# A helical minibinder against a YbjN domain

The target was a YbjN domain-containing protein from Bifidobacterium.

Target sequence: MMDIEDMTNANDGAAALRALVENSLDSEGLTYMDNPDEGTIVYDIDLSLAVGPVNVVIWVESGRIGVGAVSSFACDPTDRETMLALAEYVCRVNAGLDLGGFHLGFDDGDVWYWNVLLTGGGNPSRELIQQTVFTPCLMWKRYGDGFLKVATGTCTPEEAVAEAETPHADDDER

Starting binder sequence: GESAEELIEKIIKLIEKIPKLIKSIIKVFEEMIEDADDDDDDPSGKKTRRVQIRIFIKKMYYLNQMLEILRELIEELIELLQ

Predicted complex (target, then binder):
Amino acid sequence: MMDIEDMTNANDGAAALRALVENSLDSEGLTYMDNPDEGTIVYDIDLSLAVGPVNVVIWVESGRIGVGAVSSFACDPTDRETMLALAEYVCRVNAGLDLGGFHLGFDDGDVWYWNVLLTGGGNPSRELIQQTVFTPCLMWKRYGDGFLKVATGTCTPEEAVAEAETPHADDDER
Amino acid sequence: GESAEELIEKIIKLIEKIPKLIKSIIKVFEEMIEDADDDDDDPSGKKTRRVQIRIFIKKMYYLNQMLEILRELIEELIELLQ
Repeated sequence: MMDIEDMTNANDGAAALRALVENSLDSEGLTYMDNPDEGTIVYDIDLSLAVGPVNVVIWVESGRIGVGAVSSFACDPTDRETMLALAEYVCRVNAGLDLGGFHLGFDDGDVWYWNVLLTGGGNPSRELIQQTVFTPCLMWKRYGDGFLKVATGTCTPEEAVAEAETPHADDDER
Repeated sequence: GESAEELIEKIIKLIEKIPKLIKSIIKVFEEMIEDADDDDDDPSGKKTRRVQIRIFIKKMYYLNQMLEILRELIEELIELLQ
């Protein structure tokens, strides 16, 4: 049976995690919306993607930070051939990820990245908070335009993953 | 370097998708009109309208990106044939 002190301490823990997240965003100079009644912090970032800017929602609870990120891309869910190609792309991308994953909503064609940090009741290091808050940006930067390439048929799912994971430099040949 | 045949196949597939997406966009818009004429003052109706507007916007964005890619494929084909 949970007592009142445990509930009060849970709220204090969430406030501490929220402050750590806000410090991380402040250190990067990002403008964000703080919604403490909903337990969220929201920021948008322009990553110069064909799929548009990325909206990141950070859910902060005692012992837990969840991050979700979407772009402007969504497929027509009634286009079943394309939806299956996108599902293959998602599976292939996710198979190589250490943290979180992309998801495809078969009912609405929407795509999002999701990750969760479970803190165990302590305060994570600054580095771990930074990683948690900004990994969605890195994932969308790397894989985001691949969704459009697969959806339009300009790449197979395998080609799109290979392109996204190929290191890019000003290397015009080879 | 894609072959002309590969470019033509991609162009044809994309041209086939565009009318289907346009029909889907029109259907979303028709549903928005029907919901606006509803006498029901249900708060869930207002939430449905916001969701429909977001779906409409994402479909329009997708259509715009399809058209840009189509133009690029056609330009590449033209250069290849010259």

All structures and binding effects here are model predictions, and experiments might show something different.

## Contacts along both helices

Trial 1 made the changes K17→E/Y61→R/I69→L/L73→F to the starting design, the first template, and predicted affinity was lower. Binder K17, on helix 1, had formed a salt bridge with target D79 and a hydrogen bond to T82, so glutamate may have turned attraction into repulsion. On helix 2, Y61 had lain against the target's A50–G52 loop and I69 against L148 and T152. The variant could not be placed reliably, and no single change could be blamed.

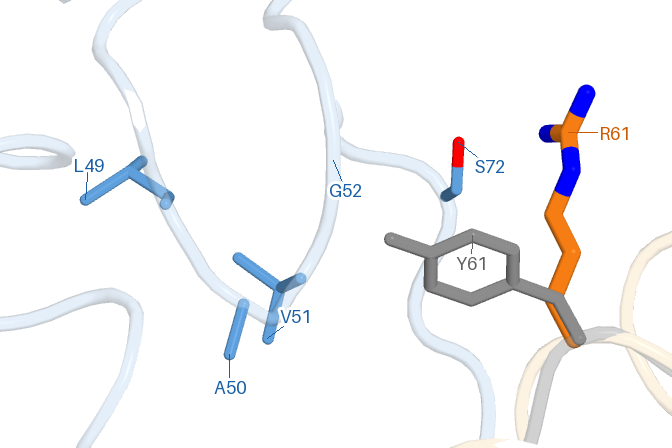
Y61→R laid onto the template's pose near target A50, V51, G52 and S72, with the old side chain gray, the new one orange and target residues blue. The close-ups each come from a single predicted structure, whose polar contacts are dashed; a bond that most other predictions lack is treated as absent in the text.

In trial 2, L14→A/K59→D made predicted binding much weaker. Binder L14 had rested on target T152, while K59 only grazed D76 and P77. The new binding mode was uncertain, but alanine plausibly gave up nonpolar contact, and aspartate would have brought a negative charge close to an acidic loop.

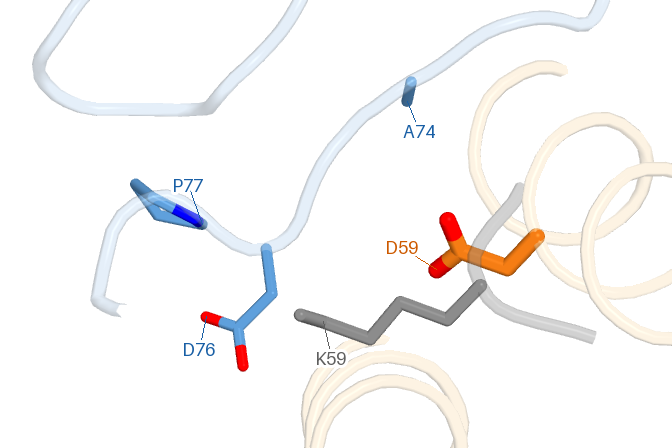
K59→D beside target A74, D76 and P77.

Trial 3, K10→Q/K20→N/S24→A/Y62→R, underperformed badly in silico and yielded no dependable complex. Binder Y62 had nestled among target F73, C75, L148 and A151, a largely nonpolar site likely to suit a ring better than a charge. The other changes could also have contributed, since K10 had hydrogen-bonded to the backbone of target T154, and S24 and, faintly, K20 had touched D76.

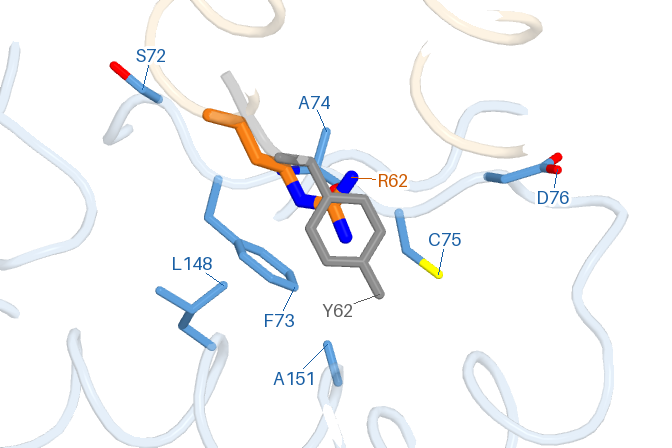
Y62→R among target F73, C75, L148 and A151.

## The middle of helix 2 and its flanks

Trial 4 tested K58→G alone, and predicted affinity fell. The binder's lysine had hydrogen-bonded to the backbone of target S71, lain along S72 and A74, and formed a salt bridge with D110. Glycine has no side chain to do this, and in this template nothing appeared to compensate, although its docking remained unresolved.

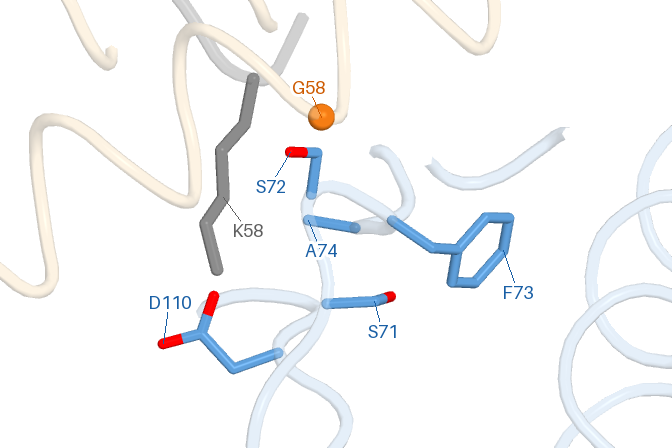
K58→G near target S71, S72, A74 and D110.

With Y61→V/Y62→F in trial 5, predicted binding was weaker. Binder Y61 had hydrogen-bonded to the backbone of target A50 and G52, and Y62 to that of A151. Neither valine nor phenylalanine has a hydroxyl, so lost polar contacts were a possible cause, but there was no trustworthy structure to confirm it.

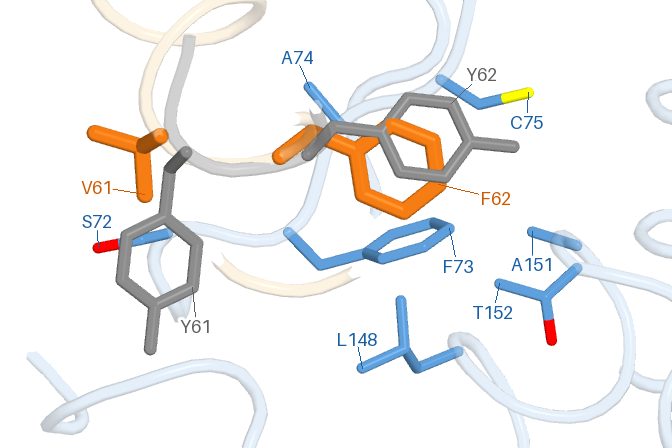
Y61→V/Y62→F with target S72, F73, C75, L148 and A151.

The helix 1 pair K10→Y/L21→S underperformed the template in silico in trial 6. Binder K10 had lain against target T154 and bonded to its backbone, which a rigid tyrosine might not have managed. L21 had only brushed target D76. With the variant's position in doubt, the two effects could not be separated.

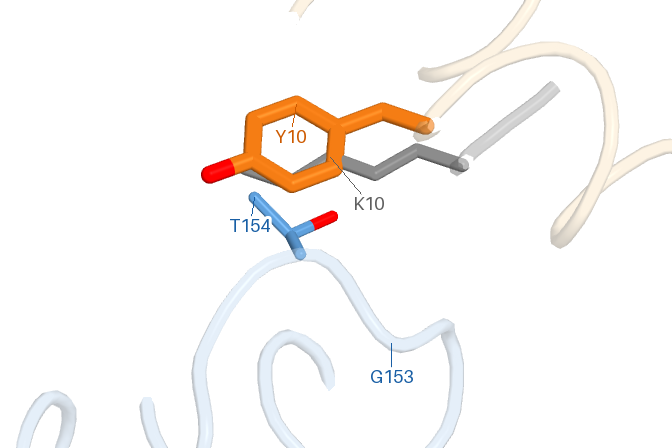
K10→Y next to target G153 and T154.

Trial 7 introduced K58→L, and predicted affinity dropped sharply. Leucine could make neither the lysine's hydrogen bond to target S71 nor its salt bridge with D110. No convincing arrangement emerged, but branched, nonpolar bulk probably fitted poorly against this polar surface.

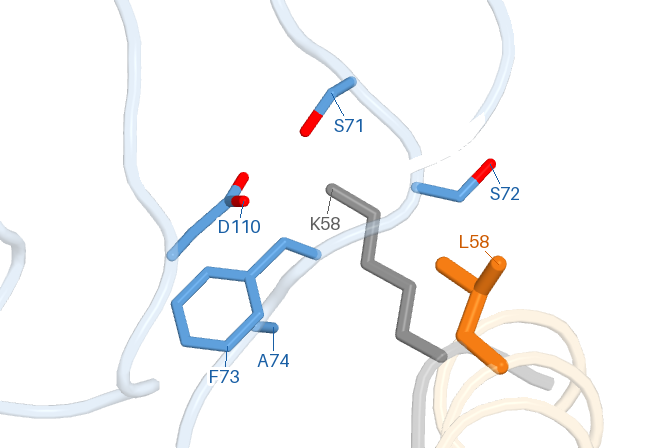
K58→L laid onto the template's pose near target S71, S72, A74 and D110.

Predicted binding was weaker for G1→S/Y61→T/M66→K/E68→D in trial 8. Binder G1 and E68 had made no lasting contact with the target. Threonine may have been too short to replace the bonds from Y61 to the target's A50–G52 loop, and lysine put a charge where M66 had skimmed T152. Both explanations were tentative, as the complex was poorly defined.

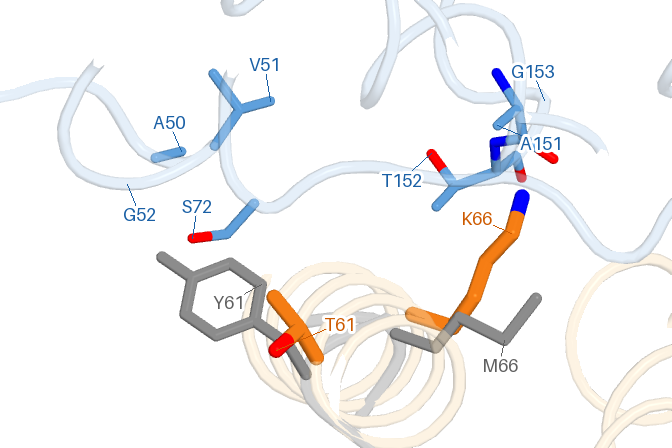
Y61→T and M66→K laid onto the template's pose near target A50, G52, S72 and T152.

Trial 9, Q65→V, gave a lower predicted affinity. Binder Q65 had leaned on target L148, so a nonpolar replacement might have seemed suitable. Valine, however, is shorter, cannot form side-chain hydrogen bonds and is less favorable in a helix. Without a settled structure, it was unclear which mattered.

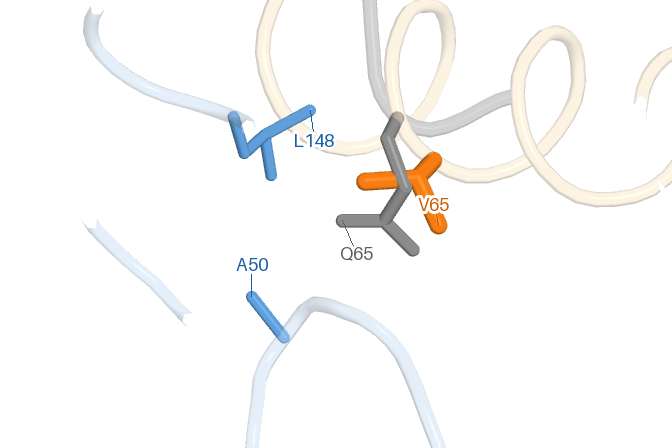
Q65→V near target A50 and L148.

In trial 10, Y61→V/I69→N underperformed by a wide margin in silico, and its placement was unreliable. Valine again removed the tyrosine's capacity to bond to the target's A50–G52 loop. Asparagine put a polar amide where binder I69 had covered target L148 and T152, probably a poor exchange on that patch.

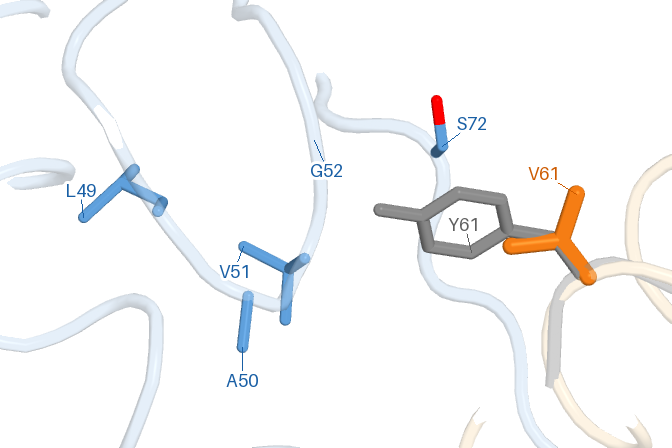
Y61→V laid onto the template's pose near target A50, V51, G52 and S72.

## The target's S71–D79 stretch

Trial 11 made the single change K59→R, and predicted binding was much stronger. The binder's lysine had scarcely reached target D76 and P77, whereas arginine settled against P77. Its longer reach and flat guanidinium group probably gave a better fit while keeping a positive charge near the acidic loop. This variant became the template.

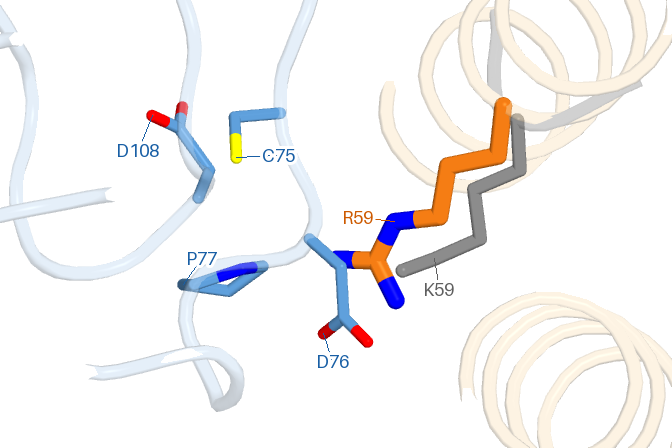
K59→R beside target C75, D76, P77 and D108.

For K58→I/Q65→N in trial 12, predicted affinity was far lower, and no clear binding mode was found. Like leucine, isoleucine offered nonpolar bulk in place of the lysine's bonds to target S71 and D110. In this template, binder Q65 both touched target L148 and hydrogen-bonded to the A50 backbone, and the shorter asparagine may have fallen short of them.

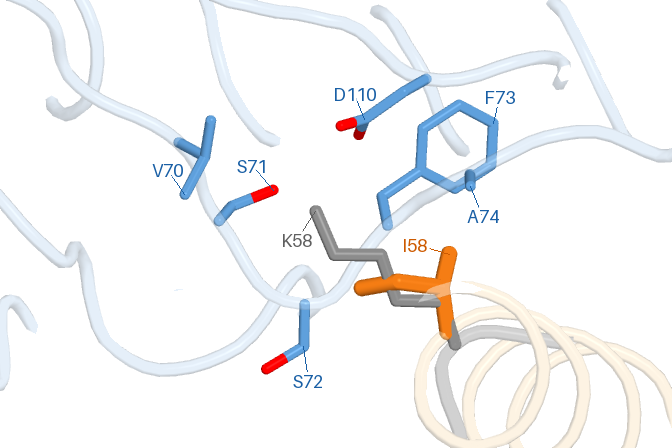
K58→I laid onto the template's pose near target S71, S72, A74 and D110.

Trial 13, K20→R/S24→T, outperformed the template in silico. Where binder K20 had hardly met target D76, arginine lay against D76 and D79 and formed a salt bridge with D79. T24 lost the serine's hydrogen bond to D76 and only skimmed D76 and T78, while binder L21 gained contact with D76. The new charge pair was the likelier source of the gain, though it was not tested alone. Both changes were carried forward.

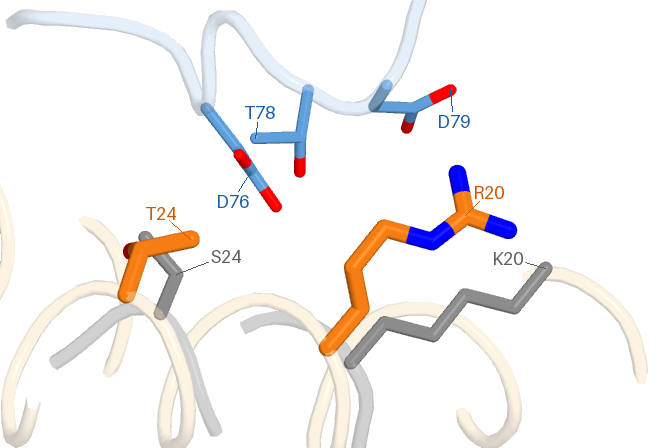
K20→R/S24→T facing target D76, T78 and D79.

## The aromatic positions and their neighbors

Trial 14 combined L14→H/K17→F/Y61→I/Y62→I, and predicted binding was far weaker. Phenylalanine could not keep the bonds from binder K17 to target D79 and T82, and histidine made the contact with T152 more polar. The isoleucines lacked the rings and hydroxyls with which the tyrosines had engaged the target's A50–G52 loop and the site around F73. Any of these could explain why the variant failed to dock convincingly.

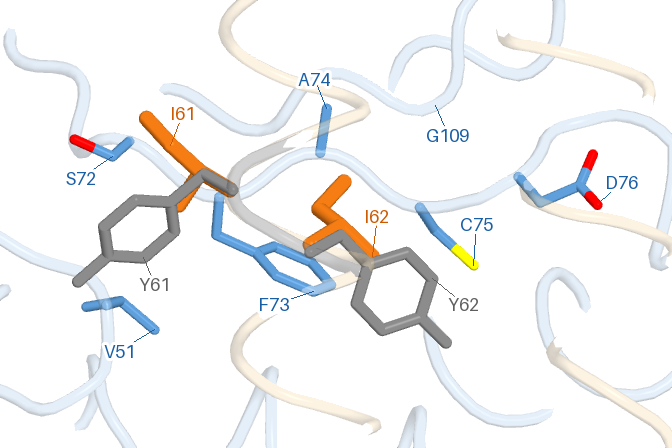
Y61→I and Y62→I laid onto the template's pose near target V51, S72, F73 and C75.

In trial 15, K58→G/Y61→N/M66→L/I69→V raised predicted affinity. Binder G58 gave up the lysine's contacts but formed a backbone-to-backbone hydrogen bond with target A74. N61 bonded to the backbone of A50 and S72, preserving a polar role with a smaller side chain. L66 sat more firmly on target T152 than methionine had, and V69 kept T152 while losing L148.

Elsewhere, binder R20 gained a hydrogen bond to the target's T78 backbone, T24 met D76 and R54 met V70. Contacts from binder L21 to D76, R59 to P77 and Y62 to L148 were lost. Since K58→G alone had underperformed in silico, its value seemed to depend on context; perhaps smaller residues at both 58 and 61 let the helix settle closer. All four changes entered the template.

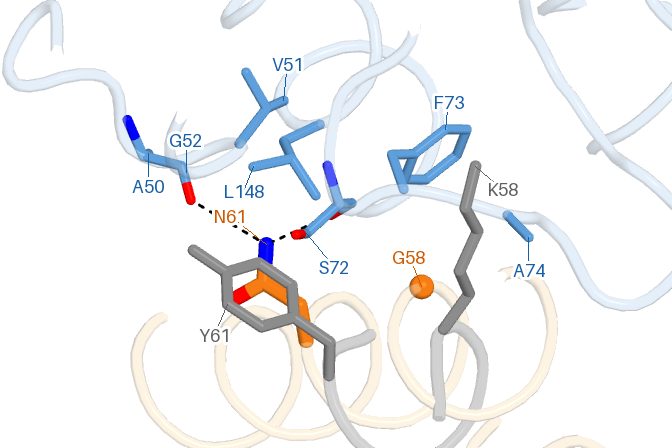
Y61→N and K58→G against target A50, S72, F73 and A74.

## Around the target's aspartates

Trial 16 tried L21→Q, which greatly lowered predicted affinity. Binder L21 made only glancing contact with target D76, and the variant had no reliable docked structure, so contacts did not explain the result. Leucine may instead have helped hold the binder's helices in position.

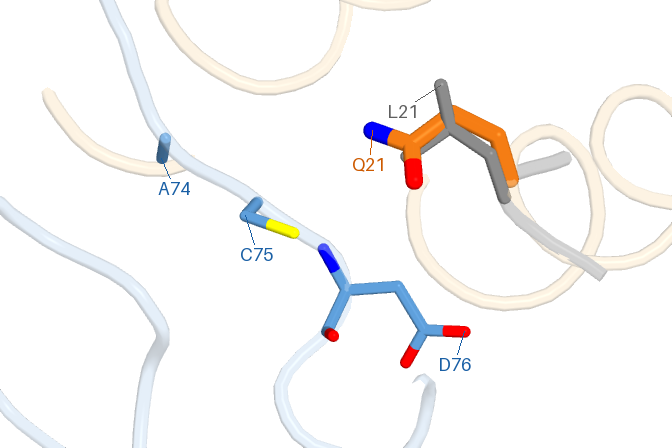
L21→Q near target A74, C75 and D76.

The alternative L21→M, in trial 17, also left predicted binding much weaker. Methionine did rest on target D76, and binder Y62 gained contact with L148 and T152. However, binder R20 lost its hydrogen bond to the T78 backbone, and N61 no longer lay against S72. The added contacts may have come at the cost of better-placed ones, suggesting that leucine's shape mattered as well as its hydrophobicity.

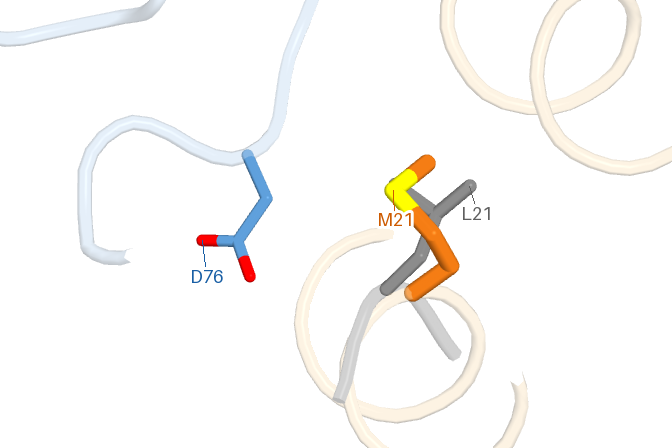
L21→M beside target D76.

With I55→T/Q65→H in trial 18, predicted affinity was essentially unchanged. Binder I55 had touched target A74, D108 and D110, whereas threonine kept only D110 and hydrogen-bonded to it. H65 retained target L148 and added contact with A50, including a bond to its backbone, but binder R54 lost its salt bridge with D110. Gains and losses apparently balanced, and the template was kept.

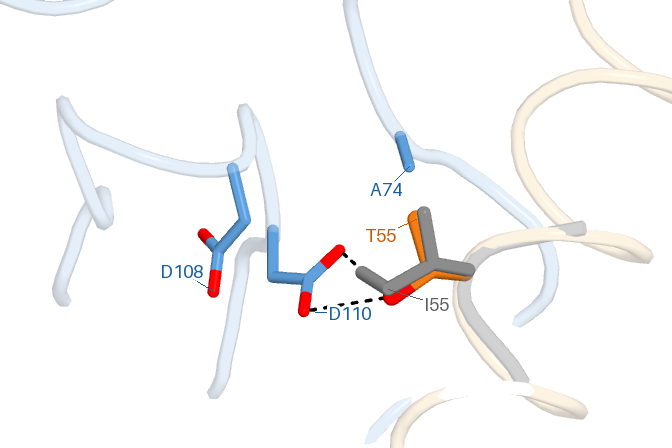
I55→T near target A74, D108 and D110.

## The interface as a whole

The best design was that of trial 15, carrying K20→R/S24→T/K58→G/K59→R/Y61→N/M66→L/I69→V. It far outperformed the starting design in silico, and its interface was predicted with confidence.

Final binder sequence: GESAEELIEKIIKLIEKIPRLIKTIIKVFEEMIEDADDDDDDPSGKKTRRVQIRIFIGRMNYLNQLLEVLRELIEELIELLQ

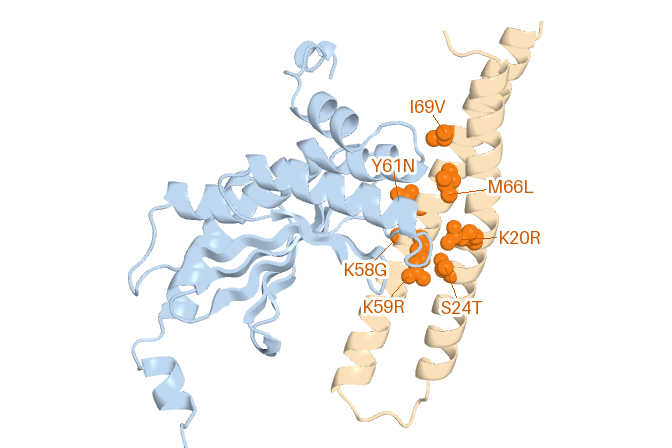
The final complex, with the target pale blue, the binder pale orange and side chains that differ from the start shown as orange spheres.

The predictions favored positive side chains facing the target's acidic residues, with binder R20 paired with D79, R50 with E38 and R54 with D110. Arginine at binder 59 was the only change shown to help by itself, and it finally lay on target A74 and bonded to the backbone of C75 and D108. Binder K17 supplied hydrogen bonds to target T82 and A151.

At the center, the predictions favored tyrosine at binder 62, against target F73, C75 and A151, although it was never replaced alone. Position 61 suited a hydrogen-bonding side chain able to reach the target's A50 backbone, as tyrosine and asparagine did. Position 58 suited lysine, or glycine when accompanied by the other changes of trial 15. Nonpolar L66 and V69 covered target T152, I55 rested on A74, and position 65 accepted glutamine or, alongside T55, histidine against L148.

The predictions argued against acidic residues at binder 17 or 59, branched nonpolar residues at 58, 61 or 65, loss of the Y62 ring, and polar residues at 66 or 69, though much of that evidence came from combined changes. They also favored keeping binder L21, where every replacement tried weakened predicted binding despite the leucine's slight contact with the target.